Mutations in an antibody Fv modelled against a Helicobacter HP0268 domain-containing protein

A loop tyrosine, lying just past the end of a strand, marked the site addressed by this Fv on the HP0268 domain-containing protein of an unclassified Helicobacter. All structures and binding effects described here were computed, not measured.

Target sequence: MELKLAKKELEDEQQTISLKEIQNQVETNGSATFYLDNDNPIKDIQKMRATLDKNLKSVHLNELRYGIDKNSFLYELHIINY

Starting Fv: VH: QVQLVQSGAEVKKPGSSVKVSCKASGGTYSNYIISWVRQAPGQGLEWMGWILLVFQIKNYAQKFQGRVIITADESSNTAYMELNSLKSEDTAVYYCAKDPEYRTPSGYYDSGEDSLIWGQGTMVTVSS VL: DIVLTQTPLSLPVSLGDQASISCRSSQSHEDDDSHLNFHWYLQKPGQSPKLLIYKVSNRFSGVPDRFSGSGSGTDFTLKISRVEAEDLGVYFCSQIFSQNRYTFGAGTKLELK

Folding the sequences together gives this model.
């Protein structure tokens, strides 16, 4: 499963991260924060959350909003492996 | 309560650049959205752009696109506005302001008071 | 782009007068809740702008009840029922629109005759 990373500017190249890579970074570093694009399909977000909840013990997924439009947000993913 | 402290007044020549700093204190800095607004002498307020301090997503007003660079240093809780290719009409007081926090898809603001919290302003004078 | 047109640009008054300031938005009323993102500020000489009225009609903390805001669609009004000396200054309307972009009116200077 590949997830779209948030862009800092509209013209930035779209980058992705695999769910496996997310798990790897958290295991290596003990904790990590990821910012995912709002354009990820909701089903992929739900599947990602379900998989992380099974394998990692402290997983927080939030919408970080920066404007009044429905799509002026990104997914903020805080993970701690304790 | 959040407080914003800006760098001091500057005098610049046409064609040069200016970089104004805005240090935030007294709040959760990683969730701040900082806007930049200028006011020419005797004129109205003109929005220039904003930056989200965490992750540094930014947006510029169309008028300033290509001339303004807004950045942040999260470790020092400081935002910066750089304006390039200065002209005499860029003479103004430059304000930073903290935007209301956006919490839900419905667009409700934090605090319930829906206000910009303003810095003290930085006078930039562009003269030959 | 959204333009806010304030009228009048200068409003001479005597203390105790009623004052009324209009702000018209160029934005279509087809935006959901666009009127809810409409605010009024007062700027006194040498000061930063201060919030007076947020979301069309809500007085900010400490703002006297002689200030009232109203409006809908594209037309908004700030009224002062009885002008006091501390009310003198420049009044700005503002509106927030898509992608958290701001616009401000040109300002209305409330001044003594």
């Amino acid at each position: 499963m590949e997830l779209k990373l948030a862009k800092k500017e509209l013209e930035d190249e779209q980058q992705t991260i695999s769910l496996k890579e997310i798990q790897n970074q958290v295991e290596t570093n003990g904790s990590a924060t990821f910012y995912l694009d709002n354009d990820n399909p909701i089903k992929d977000i739900q599947k990602m959350r379900a998989t992380l909840d099974k394998n990692l013990k402290s997983v927080h997924l939030n919408e970080l909003r920066y404007g009044i439009d429905k799509n002026s947000f990104l997914y903020e993913l805080h993970i701690i492996n304790y | 309560q959040v407080q914003l402290v800006q760098s001091g007044a500057e005098v610049k020549k046409p064609g040069s650049s200016v970089k104004v700093s805005c240090k935030a204190s007294g709040g959760t800095y990683s969730n701040y959205i900082i806007s930049w607004v200028r006011q020419a002498p005797g004129q109205g307020l003109e929005w220039m752009g904003w930056i989200l301090l965490v992750f540094q997503i930014k947006n510029y007003a169309q008028k300033f696109q290509g001339r303004v660079i807004i950045t942040a240093d999260e470790s020092s809780n400081t935002a910066y506005m750089e304006l390039n290719s200065l002209k005499s009409e860029d003479t103004a007081v430059y304000y930073c302001a903290k935007d209301p926090e956006y919490r839900t898809p419905s667009g409700y603001y934090d605090s319930g008071e829906d206000s910009l919290i303003w810095g003290q302003g930085t006078m930039v004078t562009v003269s030959s | 782009d959204i333009v806010l047109t304030q009228t009048p640009l200068s409003l001479p008054v005597s203390l105790g007068d009623q004052a009324s300031i209009s702000c018209r938005s160029s934005q279509s009323h087809e935006d959901d809740d666009s009127h809810l993102n409409f605010h009024w500020y007062l700027q006194k000489p040498g000061q930063s702008p201060k919030l007076l009225i947020y979301k069309v009609s809500n007085r900010f903390s400490g703002v006297p009840d002689r200030f009232s805001g109203s409006g809908s669609g594209t037309d908004f009004t700030l009224k002062i029922s009885r002008v006091e000396a501390e009310d003198l200054g420049v009044y700005f309307c503002s509106q927030i629109f898509s992608q958290n972009r701001y616009t401000f009116g040109a300002g209305t200077k409330l001044e003594l005759k």

Residues were numbered sequentially along each chain, not by an antibody scheme. Binder residues are labelled heavy or light. Initially, heavy Ile33, Trp50, Ile57 and Tyr102 surrounded that tyrosine, target Tyr66, and both chains met target Ile68. Each variant was made from, and compared with, the best design so far, termed the template.

1. Heavy P105N replaced a CDR-H3 proline that grazed target Glu63. Predicted affinity improved, and the variant became the template. The asparagine made no lasting target contact, but neighbouring heavy Thr104 gained a hydrogen bond to target Arg65. Removing the proline ring may have let the loop settle more favourably.

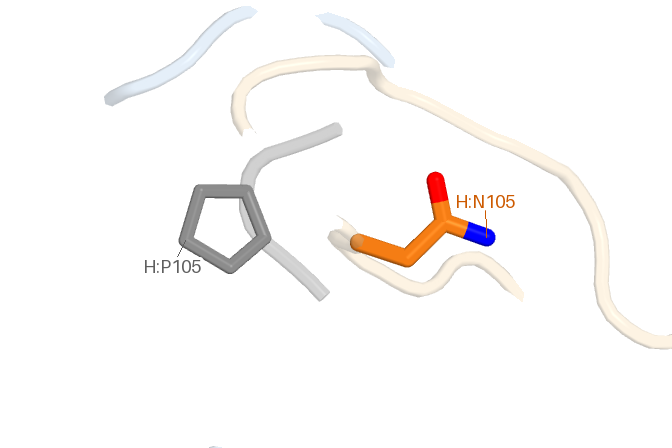
Heavy P105N, with no target residue near enough to draw; close-ups show old side chains in gray, new ones in orange and target residues in blue. Each close-up shows one of several predicted models, with close polar atoms joined by dashes; only those that persist from model to model count as bonds in the text.

2. Heavy F55Q + light F97R + light N100S altered CDR-H2 and CDR-L3. Heavy Phe55 had rested against target Ala6, Lys7, Lys8, Tyr35 and Leu74, light Phe97 had brushed Ile68, and light Asn100 had hydrogen-bonded to the Tyr66 backbone. The binder bearing these mutations was predicted to fall far short of the template. It could not be placed reliably on the target. Lost nonpolar packing or a lost hydrogen bond might have contributed, but neither was isolated.

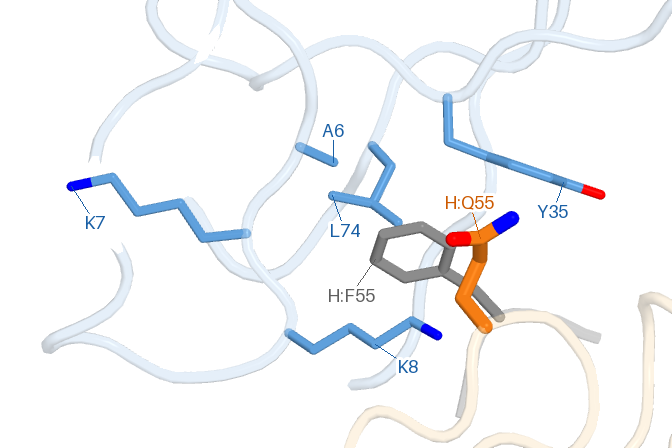
Heavy F55Q with target Ala6, Lys7, Lys8, Tyr35 and Leu74.

3. Heavy Y109L + light I96M changed a CDR-H3 tyrosine lying against target Arg65 and Lys70, and a CDR-L3 isoleucine in marginal contact with target Ile68. Swapped into the template, the pair impaired modelled binding and was discarded. Heavy Leu109 held no stable contact, the bond from heavy Thr104 to target Arg65 disappeared, and light Met96 remained peripheral. Loss of the ring, a good partner for long basic side chains, seemed the likelier cause.

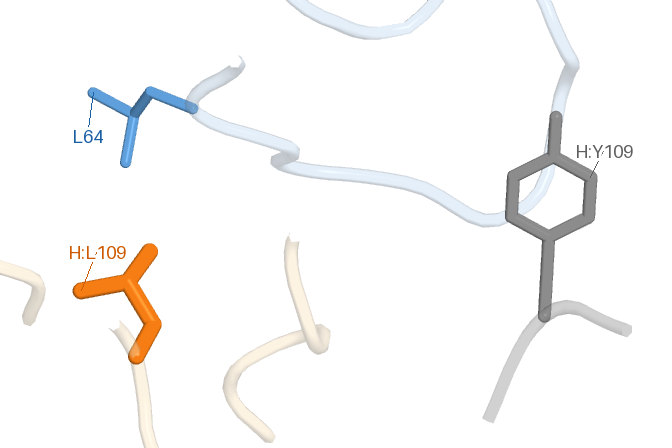
Heavy Y109L with target Leu64.

4. Heavy F55A removed the CDR-H2 ring that covered target Ala6, Lys7, Lys8, Tyr35 and Leu74. The computed consequence was roughly preserved binding, and the template was left unchanged. Heavy Ala55 touched target Tyr35 and formed a backbone hydrogen bond to Lys8, while heavy Lys58 paired backbones with target Lys8 and contacted Glu9. Heavy Ile57 left target Tyr66, and heavy Thr104 exchanged its hydrogen bond to Arg65 for packing. The new backbone bonds plausibly offset the losses.

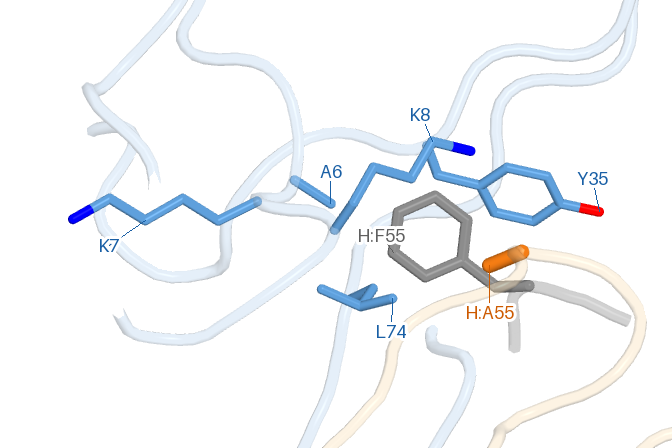
Heavy F55A beside target Ala6, Lys7, Lys8, Tyr35 and Leu74.

5. Light F97H + N100Y replaced the CDR-L3 residues that, respectively, skimmed target Ile68 and hydrogen-bonded to the Tyr66 backbone. Predicted affinity was severely compromised, and no dependable complex emerged. Tyrosine may have been too bulky for a place where a small amide reached the target main chain, although the histidine could also have been responsible.

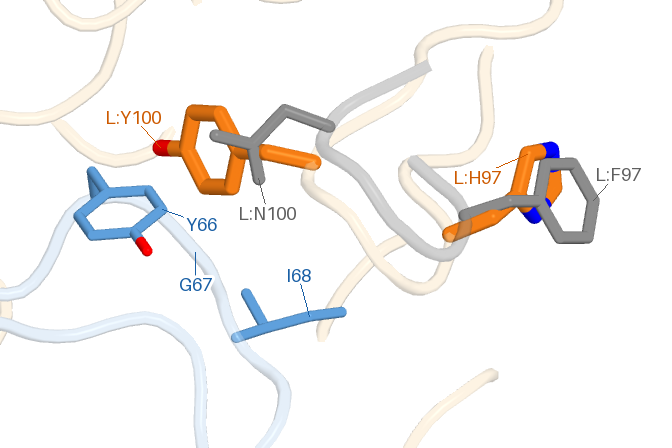
Light F97H + N100Y with target Tyr66, Gly67 and Ile68.

6. Heavy Y102I put a branched aliphatic residue in place of the CDR-H3 tyrosine that spanned target Arg65, Tyr66, Gly67 and Ile68. The binder bearing it greatly underperformed the template in predicted binding. Its position on the target was uncertain, suggesting that, in this template, isoleucine could not stand in for the broad ring.

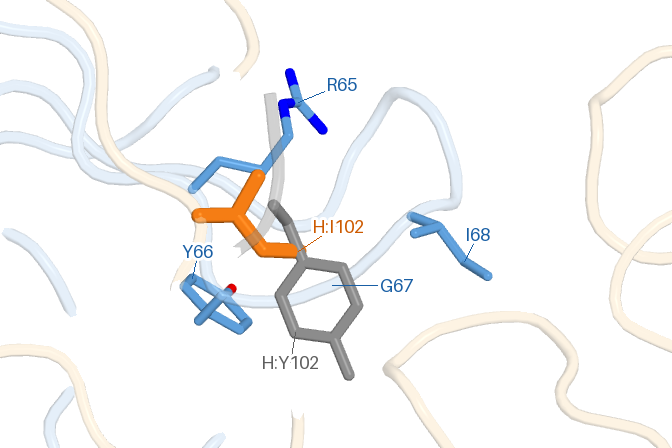
Heavy Y102I with target Arg65, Tyr66, Gly67 and Ile68.

7. Heavy Y102V + light Q99G shortened the same tyrosine over target Arg65 to Ile68 and removed the side chain of a CDR-L3 glutamine whose backbone bonded to target Asp69. Introduced into the template, these mutations sharply impaired computed binding. No trustworthy arrangement was obtained. Valine offered less surface and glycine may have loosened the light-chain loop, but their effects could not be separated.

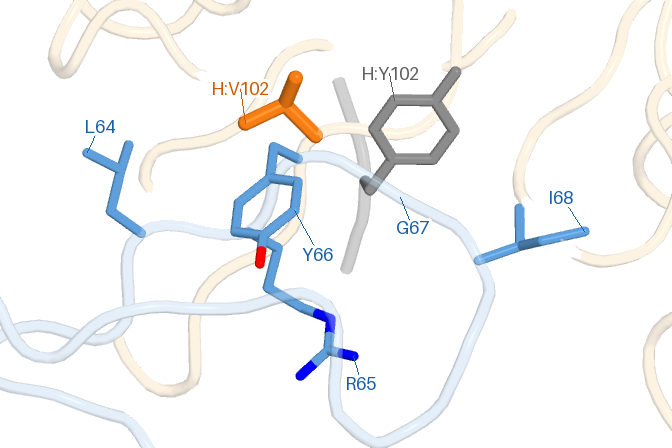
Heavy Y102V with target Leu64 through Ile68.

8. Heavy F55L + K58V changed two CDR-H2 residues: the phenylalanine on target Ala6 to Lys8, Tyr35 and Leu74, and a lysine that just reached target Lys8. The predicted consequence was much weaker binding, with no well-defined complex to explain it. Because alanine had been tolerated at heavy position 55, ring loss alone seemed insufficient; the shape of leucine, or the valine substitution, may have interfered.

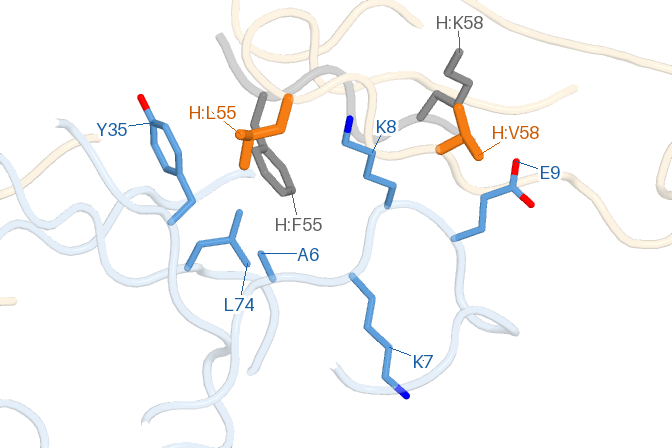
Heavy F55L + K58V with target Ala6 through Glu9, Tyr35 and Leu74.

9. Heavy I57L + heavy Y102I + light F60A involved three loops. Heavy Ile57 in CDR-H2 had contacted target Lys8 and Tyr66, heavy Tyr102 had covered Arg65 to Ile68, and light Phe60 in CDR-L2 had no persistent target contact. Predicted affinity improved, and all three mutations entered the template. The Fv shifted on the target. Heavy Leu57 kept both partners, while heavy Ile102 packed against target Arg65 and hydrogen-bonded to it, backbone to backbone. Heavy Lys58 gained a similar bond with target Lys8 and contact with Glu9, light Gln99 reached Leu10, and heavy Thr104 lost its bond to Arg65. Since heavy Y102I alone had fared badly, one or both accompanying mutations probably allowed a fit that accommodated it.

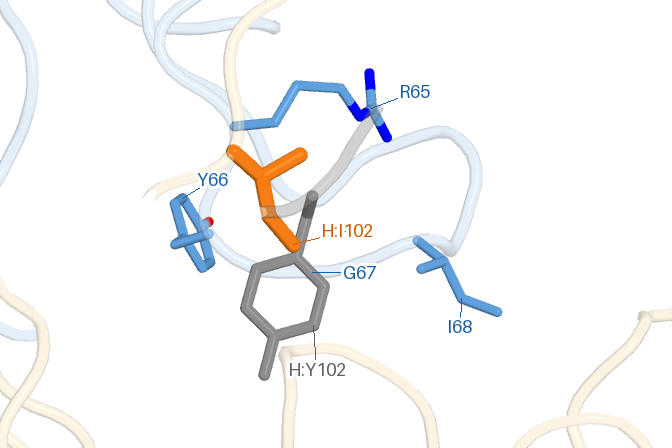
Heavy Y102I beside target Arg65 through Ile68.

10. Heavy W50V + R103E + N105K altered CDR-H2 and CDR-H3. The tryptophan had lain against target Tyr66, the arginine had contacted Leu64 and formed a salt bridge with Glu76, and the asparagine had come to touch Asn62. This variant was predicted to bind far less well than the template. Heavy Val50 and Lys105 lacked steady contacts, and heavy Glu103 only grazed target Arg65. Heavy Leu52 picked up target Tyr66, but heavy Leu57 lost Lys8. Both the missing indole and the charge reversal near an acidic partner were plausible causes.

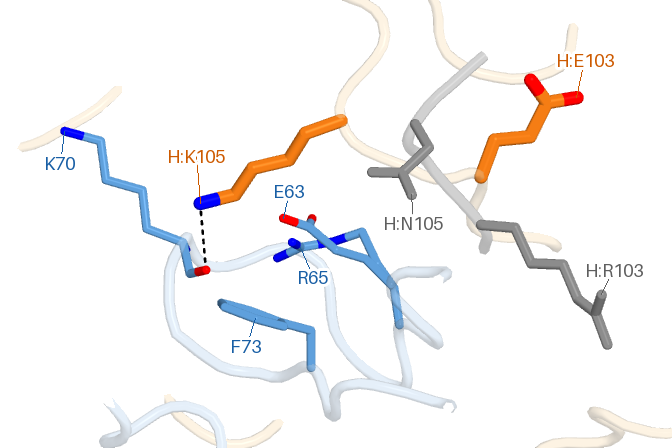
Heavy R103E + N105K with target Glu63, Arg65, Lys70 and Phe73.

11. Light S98N enlarged a CDR-L3 serine that scarcely reached target Asp69. Swapped into the template, it did not appreciably alter predicted binding and was not retained. The new asparagine packed against target Asp69, whereas light Asn100 lost its packing on Tyr66, so gain and loss may have cancelled.

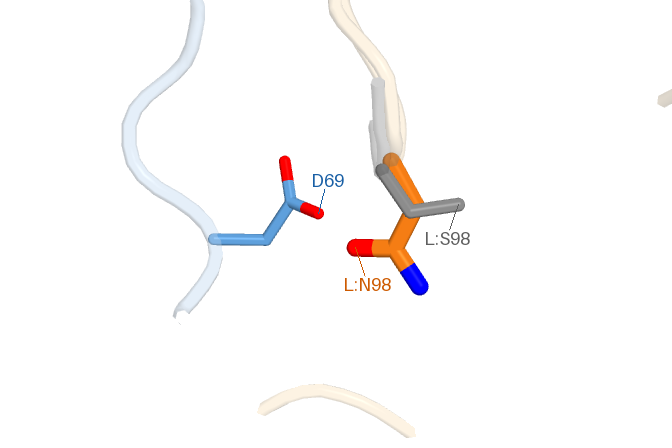
Light S98N with target Asp69.

12. Light N100A removed the CDR-L3 amide that hydrogen-bonded to the target Tyr66 backbone and sat against Tyr66 and Gly67. The modelled consequence was weakened binding. Alanine still touched target Tyr66, but the hydrogen bond and the Gly67 contact were gone. This single mutation pointed to a role for the amide, consistent with variants 2 and 5.

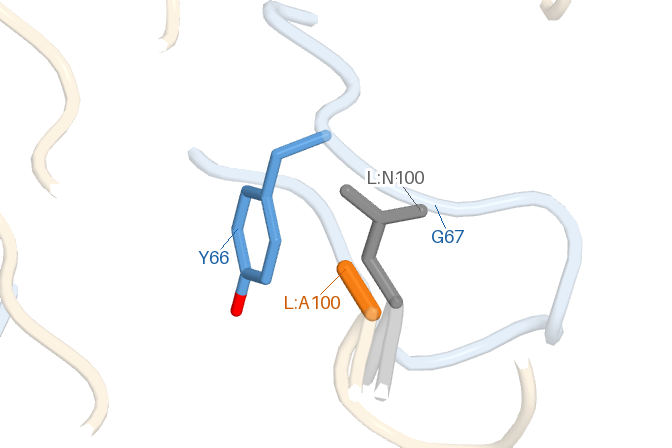
Light N100A with target Tyr66 and Gly67.

13. Heavy F55G + heavy R103E + light N37Q changed the phenylalanine on target Ala6 to Lys8, Tyr35 and Leu74, the arginine engaging Leu64 and Glu76, and a CDR-L1 asparagine against Ile68. Computed affinity was greatly compromised. Heavy Gly55 merely brushed target Lys8 and Tyr35, as heavy Glu103 did Glu63 and Arg65. Light Gln37 kept target Ile68, and heavy Thr104 gained Leu64. The lost salt bridge, shared with variant 10, was a reasonable suspect, although glycine may also have made CDR-H2 too flexible.

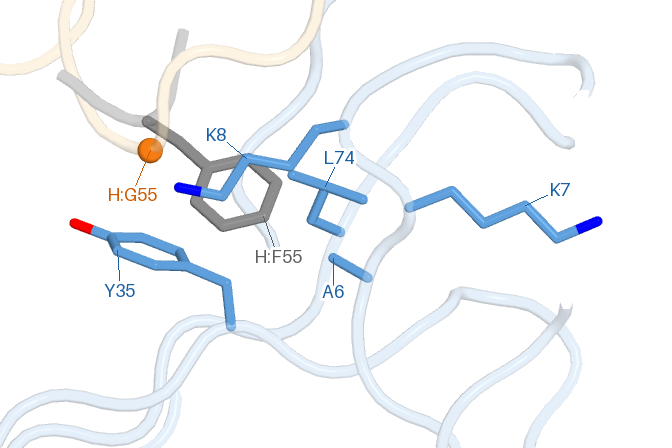
Heavy F55G with target Ala6, Lys7, Lys8, Tyr35 and Leu74.

14. Heavy T104P + light I96V replaced a CDR-H3 threonine resting on target Arg65 and a CDR-L3 isoleucine that by then had no regular target contact. The binder bearing both outperformed the template in predicted binding and replaced it. Neither new residue steadily touched the target, so contacts did not explain the gain. Proline might have stiffened CDR-H3 in a useful shape, or valine might have eased packing within the Fv.

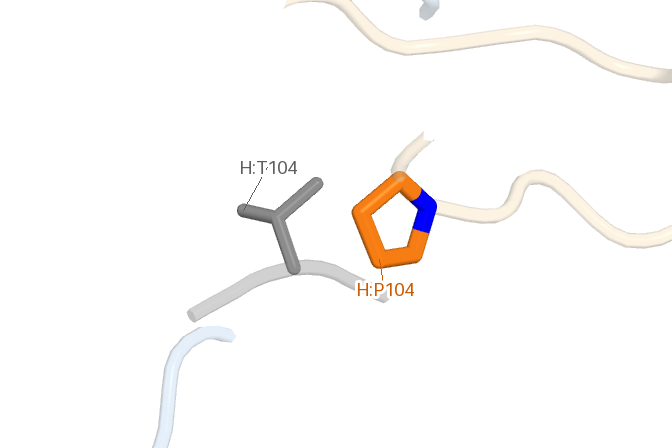
Heavy T104P, with no target residue near enough to draw.

15. Heavy L52Y + V54L + I102M enlarged two CDR-H2 residues on target Leu64 and replaced the CDR-H3 isoleucine, which now spanned target Arg65 to Ile68. Placed in the template, the set strongly impaired predicted binding and was discarded. Heavy Tyr52 reached target Leu74 as well as Leu64, and light Asn100 gained Gly67. However, heavy Leu54 only skimmed target Tyr35, Leu64 and Glu76, heavy Met102 missed Ile68, and heavy Tyr109 lost its packing on Arg65. The added bulk or the more flexible methionine may have disturbed a close fit.

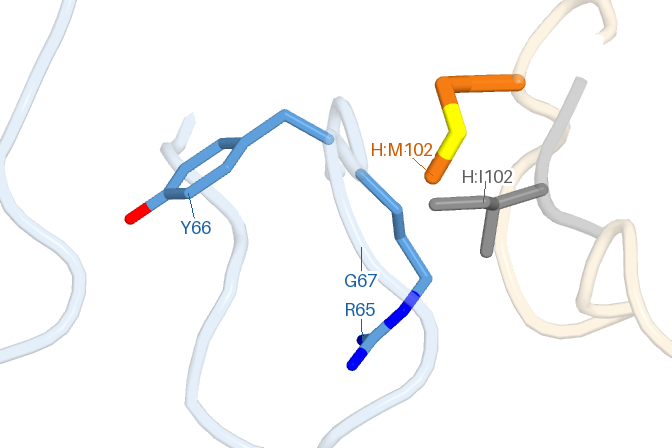
Heavy I102M with target Arg65, Tyr66 and Gly67.

Variant 14 was the best design overall, carrying heavy I57L + Y102I + T104P + P105N and light F60A + I96V. It was predicted to bind far better than the starting Fv, and its interface was modelled with confidence.

Final Fv: VH: QVQLVQSGAEVKKPGSSVKVSCKASGGTYSNYIISWVRQAPGQGLEWMGWILLVFQLKNYAQKFQGRVIITADESSNTAYMELNSLKSEDTAVYYCAKDPEIRPNSGYYDSGEDSLIWGQGTMVTVSS VL: DIVLTQTPLSLPVSLGDQASISCRSSQSHEDDDSHLNFHWYLQKPGQSPKLLIYKVSNRASGVPDRFSGSGSGTDFTLKISRVEAEDLGVYFCSQVFSQNRYTFGAGTKLELK

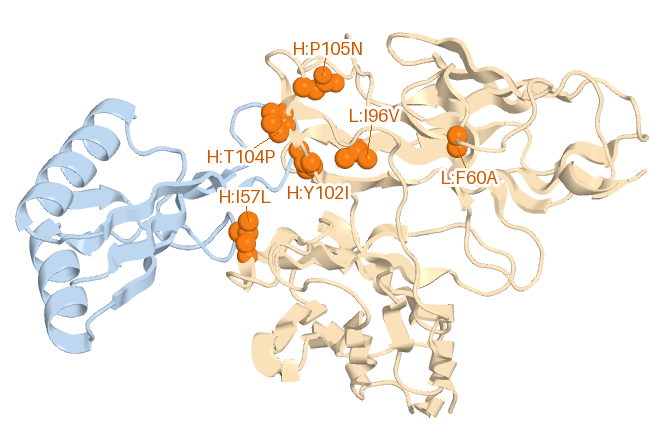
The final complex, with the target in pale blue, the binder in pale orange and side chains that differ from the start as orange spheres.

Overall, the predictions favoured nonpolar and aromatic cover for target Leu64 to Ile68. Heavy Ile33, Trp50 and Leu57 enclosed target Tyr66, while heavy Asn31 and the compact aliphatic heavy Leu52 and Val54 met Leu64. Heavy Tyr109 lay on target Arg65 and Ile68 and hydrogen-bonded to Glu63, and light Asn37 also touched Ile68. Heavy position 102 spanned target Arg65 to Ile68, with isoleucine succeeding tyrosine only alongside heavy I57L + light F60A.

The favoured polar anchors largely involved main chains: a small amide at light position 100 for the target Tyr66 backbone, the heavy Lys58 backbone for Lys8, and the light Gln99 backbone for Asp69 and Ser72. Heavy Phe55 covered the target patch around Tyr35, although alanine served about as well in an earlier template. Gains also came with mutations at heavy positions 104 and 105, perhaps through loop shape.

The predictions argued most directly against removing the light Asn100 amide or introducing heavy Y102I alone. Less certainly, because the mutations came in groups, they disfavoured shrinking heavy Trp50 or Tyr109, enlarging heavy Leu52 and Val54, combining heavy F55L + K58V, and placing glutamate at heavy position 103, even though the arginine's salt bridge was not among the final contacts.